# Designing a three-helix face against a bacterial glyoxalase

The target was a glyoxalase from the marine bacterium Veronia pacifica, and the sequence used may be only one domain of it. Glyoxalases are best known for helping cells dispose of methylglyoxal, a toxic by-product of metabolism.

Target sequence: MSKLFKVLSYEHVGIRVSDRSEALRFYAGLGMNIETELPEHDAAELINDYSVTLNLIFNAEPNPSRTFNVLQDSQVKLPGITHVAFVVDSMNHFVMFCHESSITITEGPMKIGPNRIACFIRDPDGNVLEFNEYIEPIVSI

The binder was a minibinder of 86 residues, built largely from helices.

Starting design: SEEEEIKELAKELFKLAEEGDEEIFELVDENRDKKSGDNAEKYQALIDLSVALFLAKDDEDKEEVKKEIVKYGGDYKEEIKELLNF

Predicted structure:
Amino acid sequence: MSKLFKVLSYEHVGIRVSDRSEALRFYAGLGMNIETELPEHDAAELINDYSVTLNLIFNAEPNPSRTFNVLQDSQVKLPGITHVAFVVDSMNHFVMFCHESSITITEGPMKIGPNRIACFIRDPDGNVLEFNEYIEPIVSI
Amino acid sequence: SEEEEIKELAKELFKLAEEGDEEIFELVDENRDKKSGDNAEKYQALIDLSVALFLAKDDEDKEEVKKEIVKYGGDYKEEIKELLNF
């Protein structure tokens, strides 16, 4: 049976945010800057120096409490997109950046399997972001 | 007391971090609920920065983490410096 199409790569995730300036400052702190503005869609396409992409959609109503997140805010495990995850070159530097920037690490830092350290933060609207460093496993003799 | 608990946790965390001992992650997991309790800011700083110390890849990174840990020490800055050999 012949194939009619192929998925070639991952393109981006869309994240709805409320305050454009606040969101852009937050994501710029992570190295994500505007590549393309989409004013007809109230959105911007962000990219970093390593071609990591993300779209912000600027039409959320402010939530004075926070954005509900199905991974971290529910006692019941509901279906849904839980978070976006990134890879960083240094979890040490990422943790230091969070403390210097007054960004709370909401879960972790934790080891996941033999070779990955993960931690989680939230953007100003409460969207959940995961950051991972891949490390060499320690071999005991 | 809770202040004594924090000091004992710090001693264990710093030892595991300096030794590069992966048991640090078990200790972190055992204390994760304290990061949202009464002394959340102290536990967050202590736990997160201890893992950063474990992950530091060279002496410069280690020194920068230790400086940050000391900044959160409050009345115990000199004791923390001694525990970190700083």

The site on the target centred on a helical stretch from Met91 to Glu100. Beside it lay strand residues Met110, Lys111, Ile117 and Glu133, and loop residues that included Ile105, Gly108 and Pro109. It was a mixed surface: greasy at Met91, Val95, Met96 and Ile117, polar at Asn92, His93 and His99, and charged at Glu100, Lys111 and Glu133. The binder met it with its second, third and fourth helices.

Structures and binding effects alike were computed, not measured, and the predictions could be wrong.

## 1. Phe25 to leucine with Ala56 to proline

This mutant carried two substitutions, phenylalanine 25 to leucine in helix 2 and alanine 56 to proline in a loop. The predicted effect was strongly negative, and the starting design remained the best design so far. There, the binder's Phe25 had packed against the target's Met110, Lys111 and Ile117, while Ala56 only grazed Asn92. In the mutant, neither new side chain could be placed reliably against the target. Leucine is smaller than phenylalanine and lacks its aromatic ring, which may have weakened the greasy contact, but the proline could equally have been at fault.

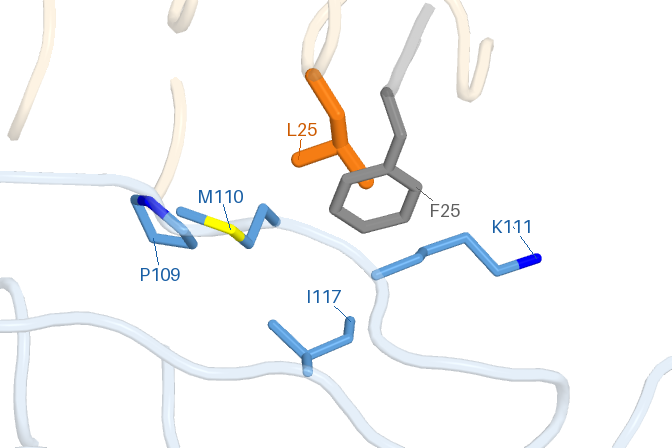
Close-up of phenylalanine 25 to leucine, with the old side chain gray, the new one orange, and target residues Pro109, Met110, Lys111 and Ile117 blue. These views use one predicted model apiece and draw its polar contacts as dashes; the discussion ignores those that don't recur across predictions.

## 2. Asp61 to asparagine with Val65 to methionine

Both substitutions fell in helix 4: aspartate 61 to asparagine and valine 65 to methionine. Predicted affinity fell, plainly though not drastically, so the mutant was set aside. Asp61 had hydrogen-bonded to the target's His93 and packed on it; Asn61 hydrogen-bonded to Asn92 instead. Met65 kept the contact with Met96 that Val65 had made and added one with Asn92. The binder's Glu64 picked up a hydrogen bond to His93, so that histidine was not abandoned. Losing the negative charge beside His93 may have cost something, but the two changes were not separated.

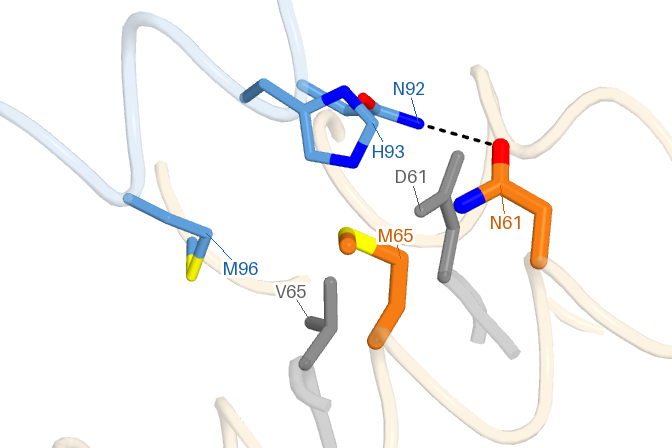
Close-up of valine 65 to methionine and aspartate 61 to asparagine, with target residues Asn92, His93 and Met96.

## 3. Gln44 to asparagine with Ala45 to valine

Two neighbours at the start of helix 3 changed together, glutamine 44 to asparagine and alanine 45 to valine. The predicted effect was positive, and this mutant became the best design so far. Gln44 had lightly touched the target's His99 and Thr104, and Asn44 made no lasting contact. Ala45 had only brushed His99, whereas Val45 packed on it. Farther off, the binder's Arg32 gained a hydrogen bond to the backbone of Ile105 and packed on Ile105 and Glu107, while Phe25 lost Ile117 and Lys35 lost its hydrogen bond to the backbone of Gly108. Valine's larger greasy surface may have helped at His99, though the pair was tested only as a pair.

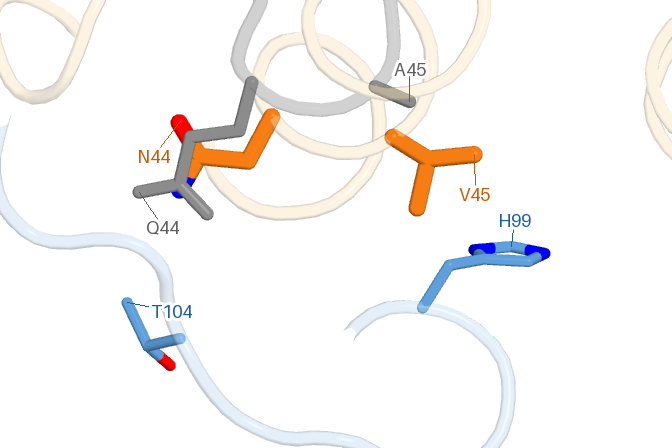
Close-up of glutamine 44 to asparagine and alanine 45 to valine, with target residues His99 and Thr104.

## 4. Leu55 to glutamine

This was a single substitution near the end of helix 3, leucine 55 to glutamine. Predicted affinity fell sharply, and the mutant was dropped. In the best design so far, Leu55 had packed on the target's Met91 and Asn92. Gln55 had no dependable placement at the interface. The likely reason is polarity: glutamine is close to leucine in size, but it brings an amide to a spot where the neighbouring methionine offers mainly greasy surface.

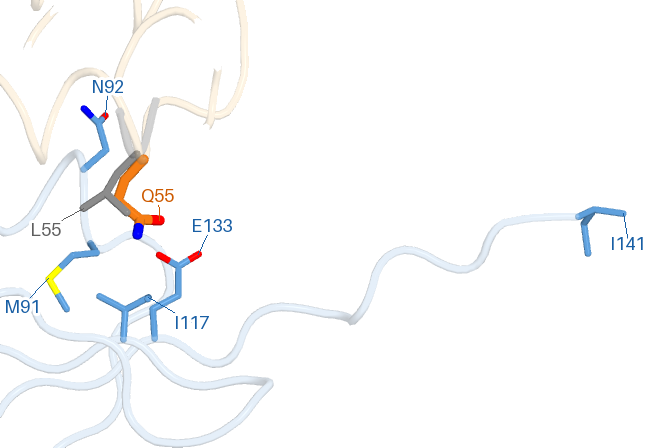
Close-up of leucine 55 to glutamine, with target residues Met91, Asn92, Ile117, Glu133 and Ile141.

## 5. Glu68 to arginine

In helix 4, glutamate 68 was replaced by arginine, which reversed its charge. The predicted effect was strongly negative, and the parent was kept. Glu68 had packed on the target's Met96 and His99 and hydrogen-bonded to His99. Arg68 still packed on Met96 and formed a salt bridge with Glu100, yet it gave up His99. The binder's Leu49 also lost Met96 and His99, and Ala52 lost Val95. A new salt bridge evidently did not make up for these losses in the prediction, perhaps because so much nonpolar packing went with them.

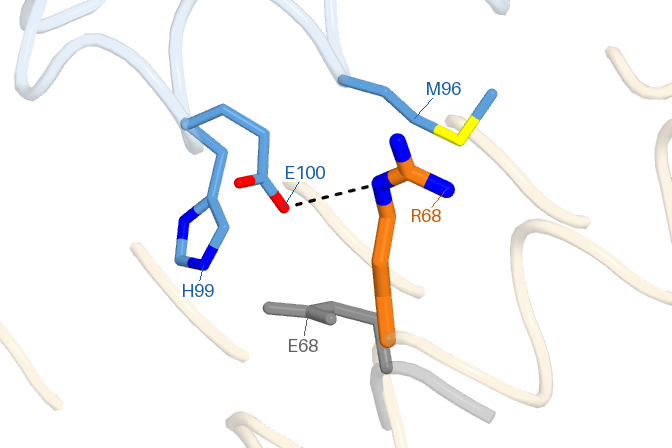
Close-up of glutamate 68 to arginine, with target residues Met96, His99 and Glu100.

## 6. Val51 to leucine

Valine 51, in the middle of helix 3, became leucine, a slightly larger side chain of the same greasy kind. Predicted affinity dropped by a large margin, so valine stayed. Both side chains packed on the target's Pro109, and the binder's Leu55 even gained Ile117. Against that, Arg32 lost all its contacts with Ile105 and Glu107. The extra bulk may have disturbed the fit of the helix, but the local contact alone does not account for so large a drop.

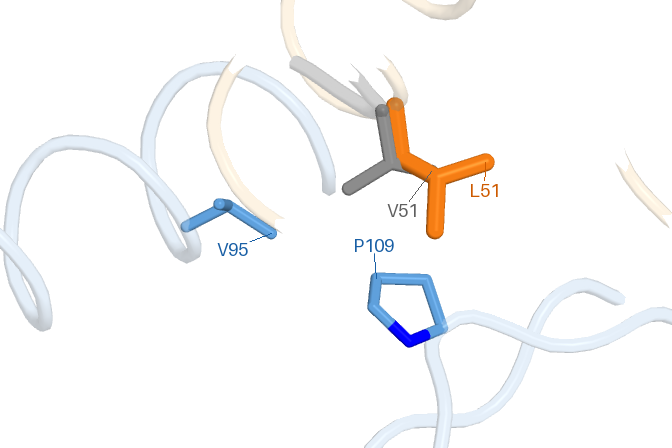
Close-up of valine 51 to leucine, with target residues Val95 and Pro109.

## 7. Ala52 to histidine

The next mutant exchanged alanine 52, also in helix 3, for histidine. The predicted effect was again strongly negative, and the substitution was not kept. Ala52 had sat close against the target's Val95 and Met96, with its own backbone hydrogen-bonded to Asn92. His52 could not be positioned with any confidence. Histidine is much larger than alanine and polar, so the simplest inference is that it did not fit where the helix ran close to the target.

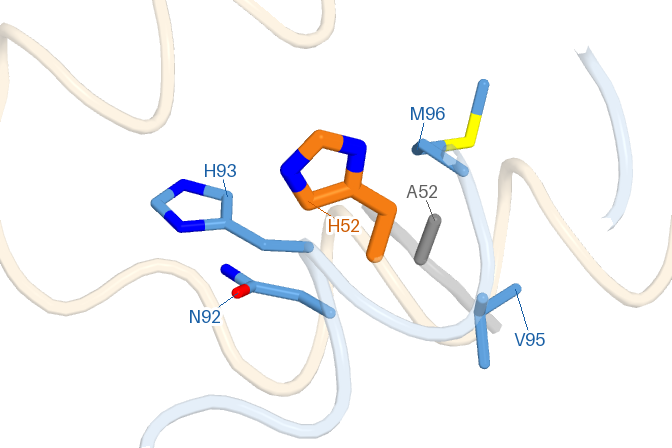
Close-up of alanine 52 to histidine, with target residues Asn92, His93, Val95 and Met96.

## 8. Val45 to isoleucine with Phe54 to leucine

Two greasy residues of helix 3 were exchanged for other greasy ones, valine 45 to isoleucine and phenylalanine 54 to leucine. Predicted affinity was essentially unchanged, and the existing best was retained. Ile45 packed on the target's His99 just as Val45 had. Neither Phe54 nor Leu54 held a steady contact with the target. The binder's Leu55 gained Ile117, with no visible benefit. Such similar side chains would be expected to behave alike.

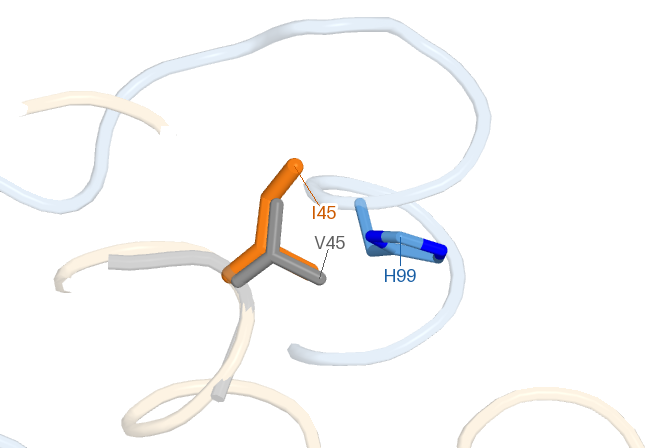
Close-up of valine 45 to isoleucine, with target residue His99.

## 9. Glu68 to phenylalanine

Position 68 changed again, this time from glutamate to phenylalanine. The predicted effect was positive, and the mutant became the best design so far. Glu68 had packed on the target's Met96 and His99 and hydrogen-bonded to His99; Phe68 gave up the hydrogen bond but packed on Met96, His99 and Glu100. The whole binder shifted slightly. Phe25 regained Ile117 and Lys35 hydrogen-bonded to the backbones of Ile105 and Gly108, while Glu22 lost Lys111, Phe25 lost Pro109 and Arg32 lost its hydrogen bond to Ile105. A broad, uncharged aromatic ring probably suited Met96 and His99 better than a carboxylate lying near the acidic Glu100.

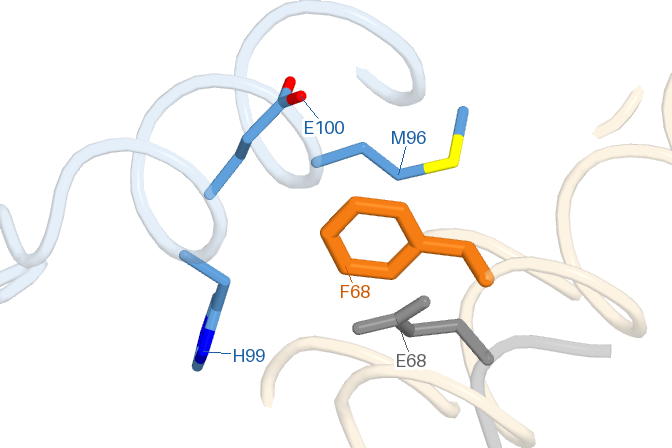
Close-up of glutamate 68 to phenylalanine, with target residues Met96, His99 and Glu100.

## 10. Val45 to alanine with Tyr72 to leucine

This mutant paired valine 45 to alanine in helix 3 with tyrosine 72 to leucine in helix 4. There was no meaningful change in predicted affinity, and the parent was kept. After the shift in pose, Val45 had only skimmed the target's His99, and Ala45 did the same. Tyr72 had packed on Glu100, whereas Leu72 merely touched His99. The binder's Leu49 gained Met96 and His99, while Lys35 lost its hydrogen bond to the backbone of Ile105. These gains and losses may have balanced.

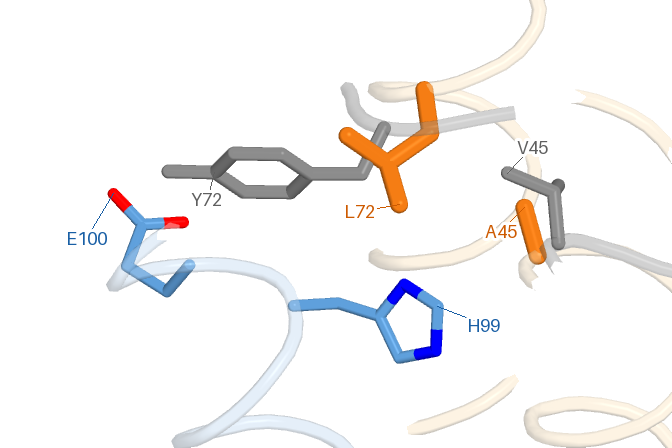
Close-up of tyrosine 72 to leucine and valine 45 to alanine, with target residues His99 and Glu100.

## 11. Ala56 to phenylalanine

In the loop after helix 3, alanine 56 was replaced by phenylalanine. Predicted affinity fell steeply, and alanine was retained. Both residues made only glancing contact with the target's Asn92, so the large ring found no new partner. Elsewhere, Lys35 lost its hydrogen bonds to the backbones of Ile105 and Gly108, and Asp48 lost its packing on Ile105, although Glu22, Phe25 and Val28 each gained a contact. The added bulk may have nudged the binder out of place.

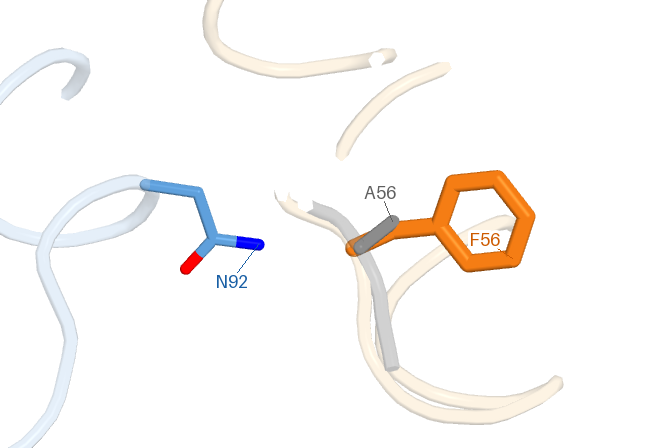
Close-up of alanine 56 to phenylalanine, with target residue Asn92.

## 12. Val45 to alanine with Leu55 to glutamine

Two substitutions in helix 3 were combined, valine 45 to alanine and leucine 55 to glutamine. The predicted effect was strongly negative, and the mutant went no further. Leu55 had been packing on the target's Met91 and Ile117, and Val45 had lightly touched His99. Neither replacement settled into a trustworthy position. The glutamine is the likelier cause, since it had been just as damaging alone in the earlier background, where it also put a polar group in a greasy setting.

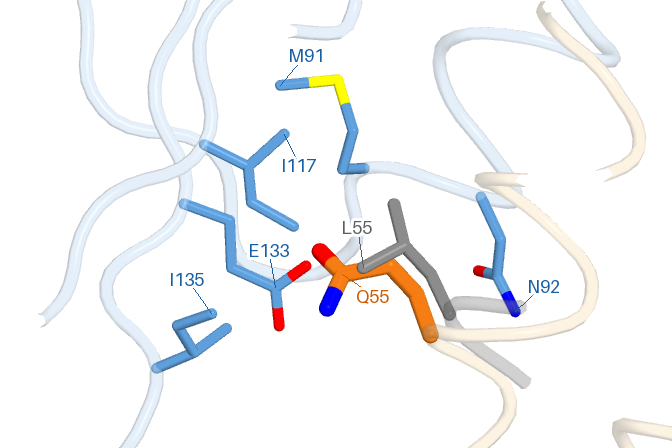
Close-up of leucine 55 to glutamine, with target residues Met91, Asn92, Ile117, Glu133 and Ile135.

## 13. Asp48 to serine with Phe68 to glutamate

Here aspartate 48 became serine in helix 3, and phenylalanine 68 returned to glutamate in helix 4. Predicted affinity fell clearly, and both original residues stayed. Ser48 kept the hydrogen bond to the target's His99 but exchanged packing on His99 and Ile105 for packing on Pro109. Glu68 held on to Met96, lost His99 and placed its negative charge near that of Glu100. That repulsion offers a plausible reason, but the share owed to serine is unknown.

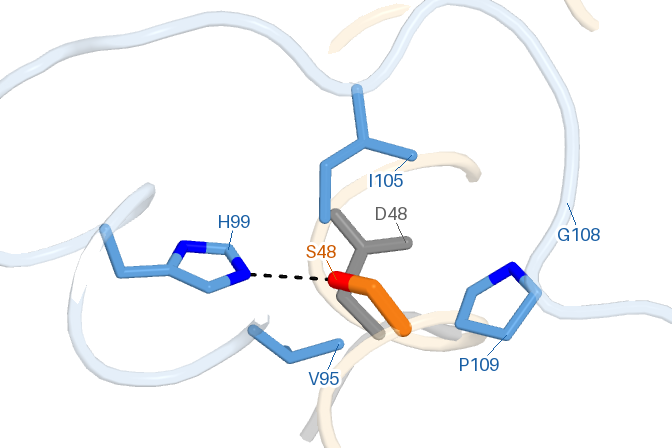
Close-up of aspartate 48 to serine, with target residues Val95, His99, Ile105, Gly108 and Pro109.

## 14. Asp48 to phenylalanine

Position 48 was then tested alone, with aspartate changed to phenylalanine. The predicted effect was negative by a wide margin, and aspartate remained. Asp48 had hydrogen-bonded to the target's His99 and packed on His99 and Ile105. Phe48 packed on Val95 and Ile105 but lost His99 altogether. New polar contacts from Asp61 to His93 and from Lys71 to Glu100 did not rescue the mutant. A phenylalanine side chain cannot hydrogen-bond as aspartate does, which probably mattered beside the histidine.

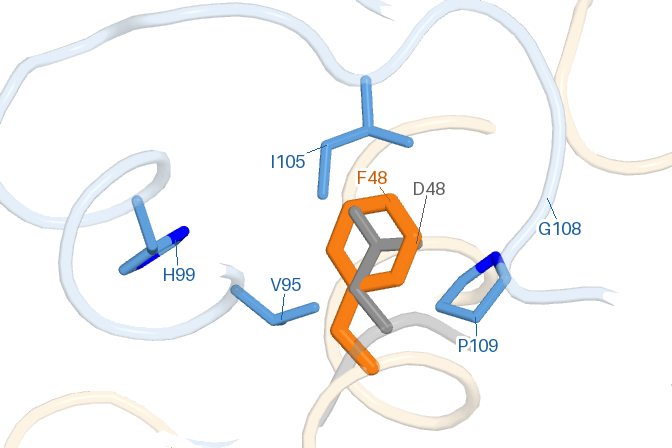
Close-up of aspartate 48 to phenylalanine, with target residues Val95, His99, Ile105, Gly108 and Pro109.

## 15. Tyr72 to arginine

Tyrosine 72, towards the end of the interface in helix 4, was changed to arginine. Predicted affinity rose, and this mutant became the best design so far. Tyr72 had packed on the target's Glu100; Arg72 only lightly touched His99. The gains appeared elsewhere: Asp48 packed on Pro109, Leu49 packed on His99, and Asp61 hydrogen-bonded to Asn92. A positive charge in the neighbourhood of Glu100 could be favourable, but no direct salt bridge was seen, so the contacts leave the improvement only partly explained.

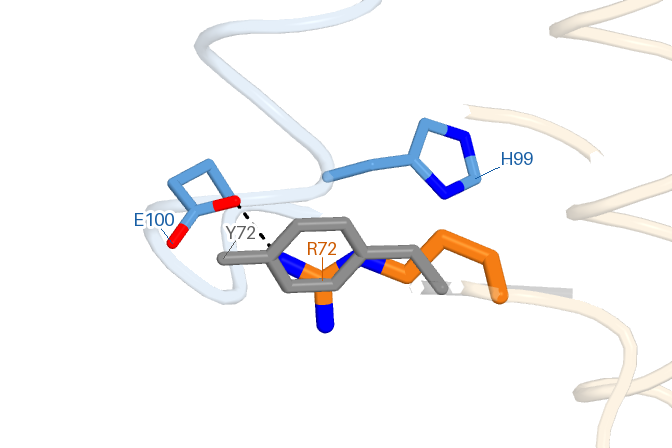
Close-up of tyrosine 72 to arginine, with target residues His99 and Glu100.

## 16. Phe25 to isoleucine

Phenylalanine 25 in helix 2 was replaced by isoleucine, with nothing else altered. Predicted affinity fell heavily, and phenylalanine was kept. Ile25 still packed on the target's Met110 and Lys111 but no longer reached Ile117, which Phe25 had covered as well. Arg32 gained contacts with Gly108, while Asp48 lost Pro109. Isoleucine is greasy too, so the smaller, non-aromatic side chain probably just covered too little of this patch.

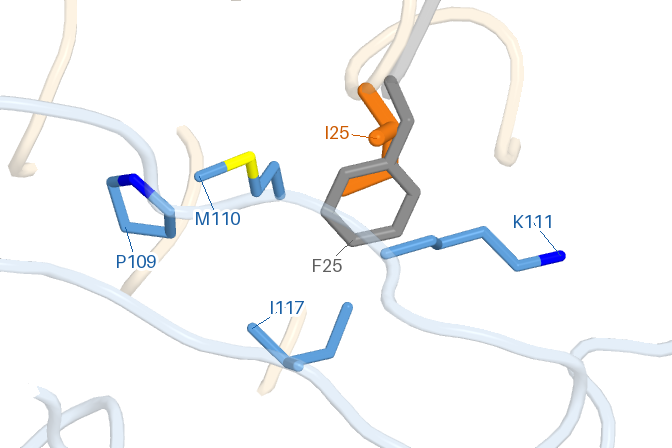
Close-up of phenylalanine 25 to isoleucine, with target residues Pro109, Met110, Lys111 and Ile117.

## The best design overall

The mutant from trial 15 finished as the best design. It differed from the start by asparagine 44, valine 45, phenylalanine 68 and arginine 72, and its predicted affinity was far higher than that of the starting design.

Final design: SEEEEIKELAKELFKLAEEGDEEIFELVDENRDKKSGDNAEKYNVLIDLSVALFLAKDDEDKEEVKKFIVKRGGDYKEEIKELLNF

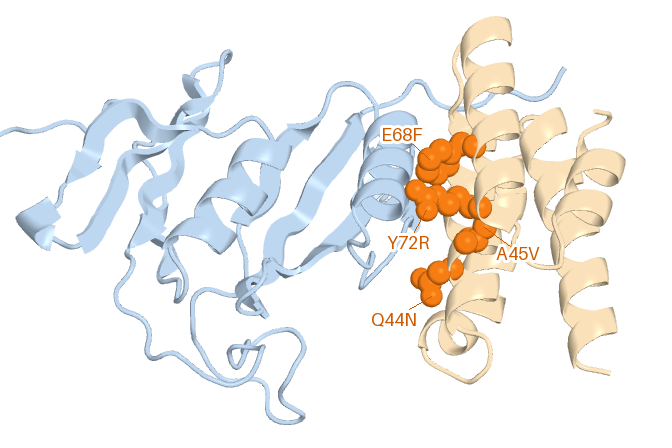
The whole final complex, with the target pale blue, the binder pale orange, and the side chains that differ from the start shown as orange spheres.

## What this target wants from a binder

The predictions favor a greasy core with polar contacts around it. Position 25 called for phenylalanine, across Met110, Lys111 and Ile117; isoleucine alone was much worse, and leucine failed in a pair. Position 55 called for leucine against Met91 and Ile117, and glutamine should be avoided there. Valine 51 and alanine 52 were best left alone, since leucine and histidine, respectively, were costly. Alanine 56 was also best kept small.

Beside His99, aspartate 48 was favored for its hydrogen bond and packing. Phenylalanine was much worse, and serine was tested only alongside another change. At position 68, an aromatic ring over Met96 and His99 was favored over glutamate, and arginine did badly despite its salt bridge with Glu100. Arginine 72 was favored, for reasons the contacts only partly show.

Position 45 was forgiving: alanine, valine and isoleucine gave little sign of differing, so the early gain with asparagine 44 cannot be pinned on either residue. Aspartate 61 and valine 65 were reasonable to keep, though they were changed only together.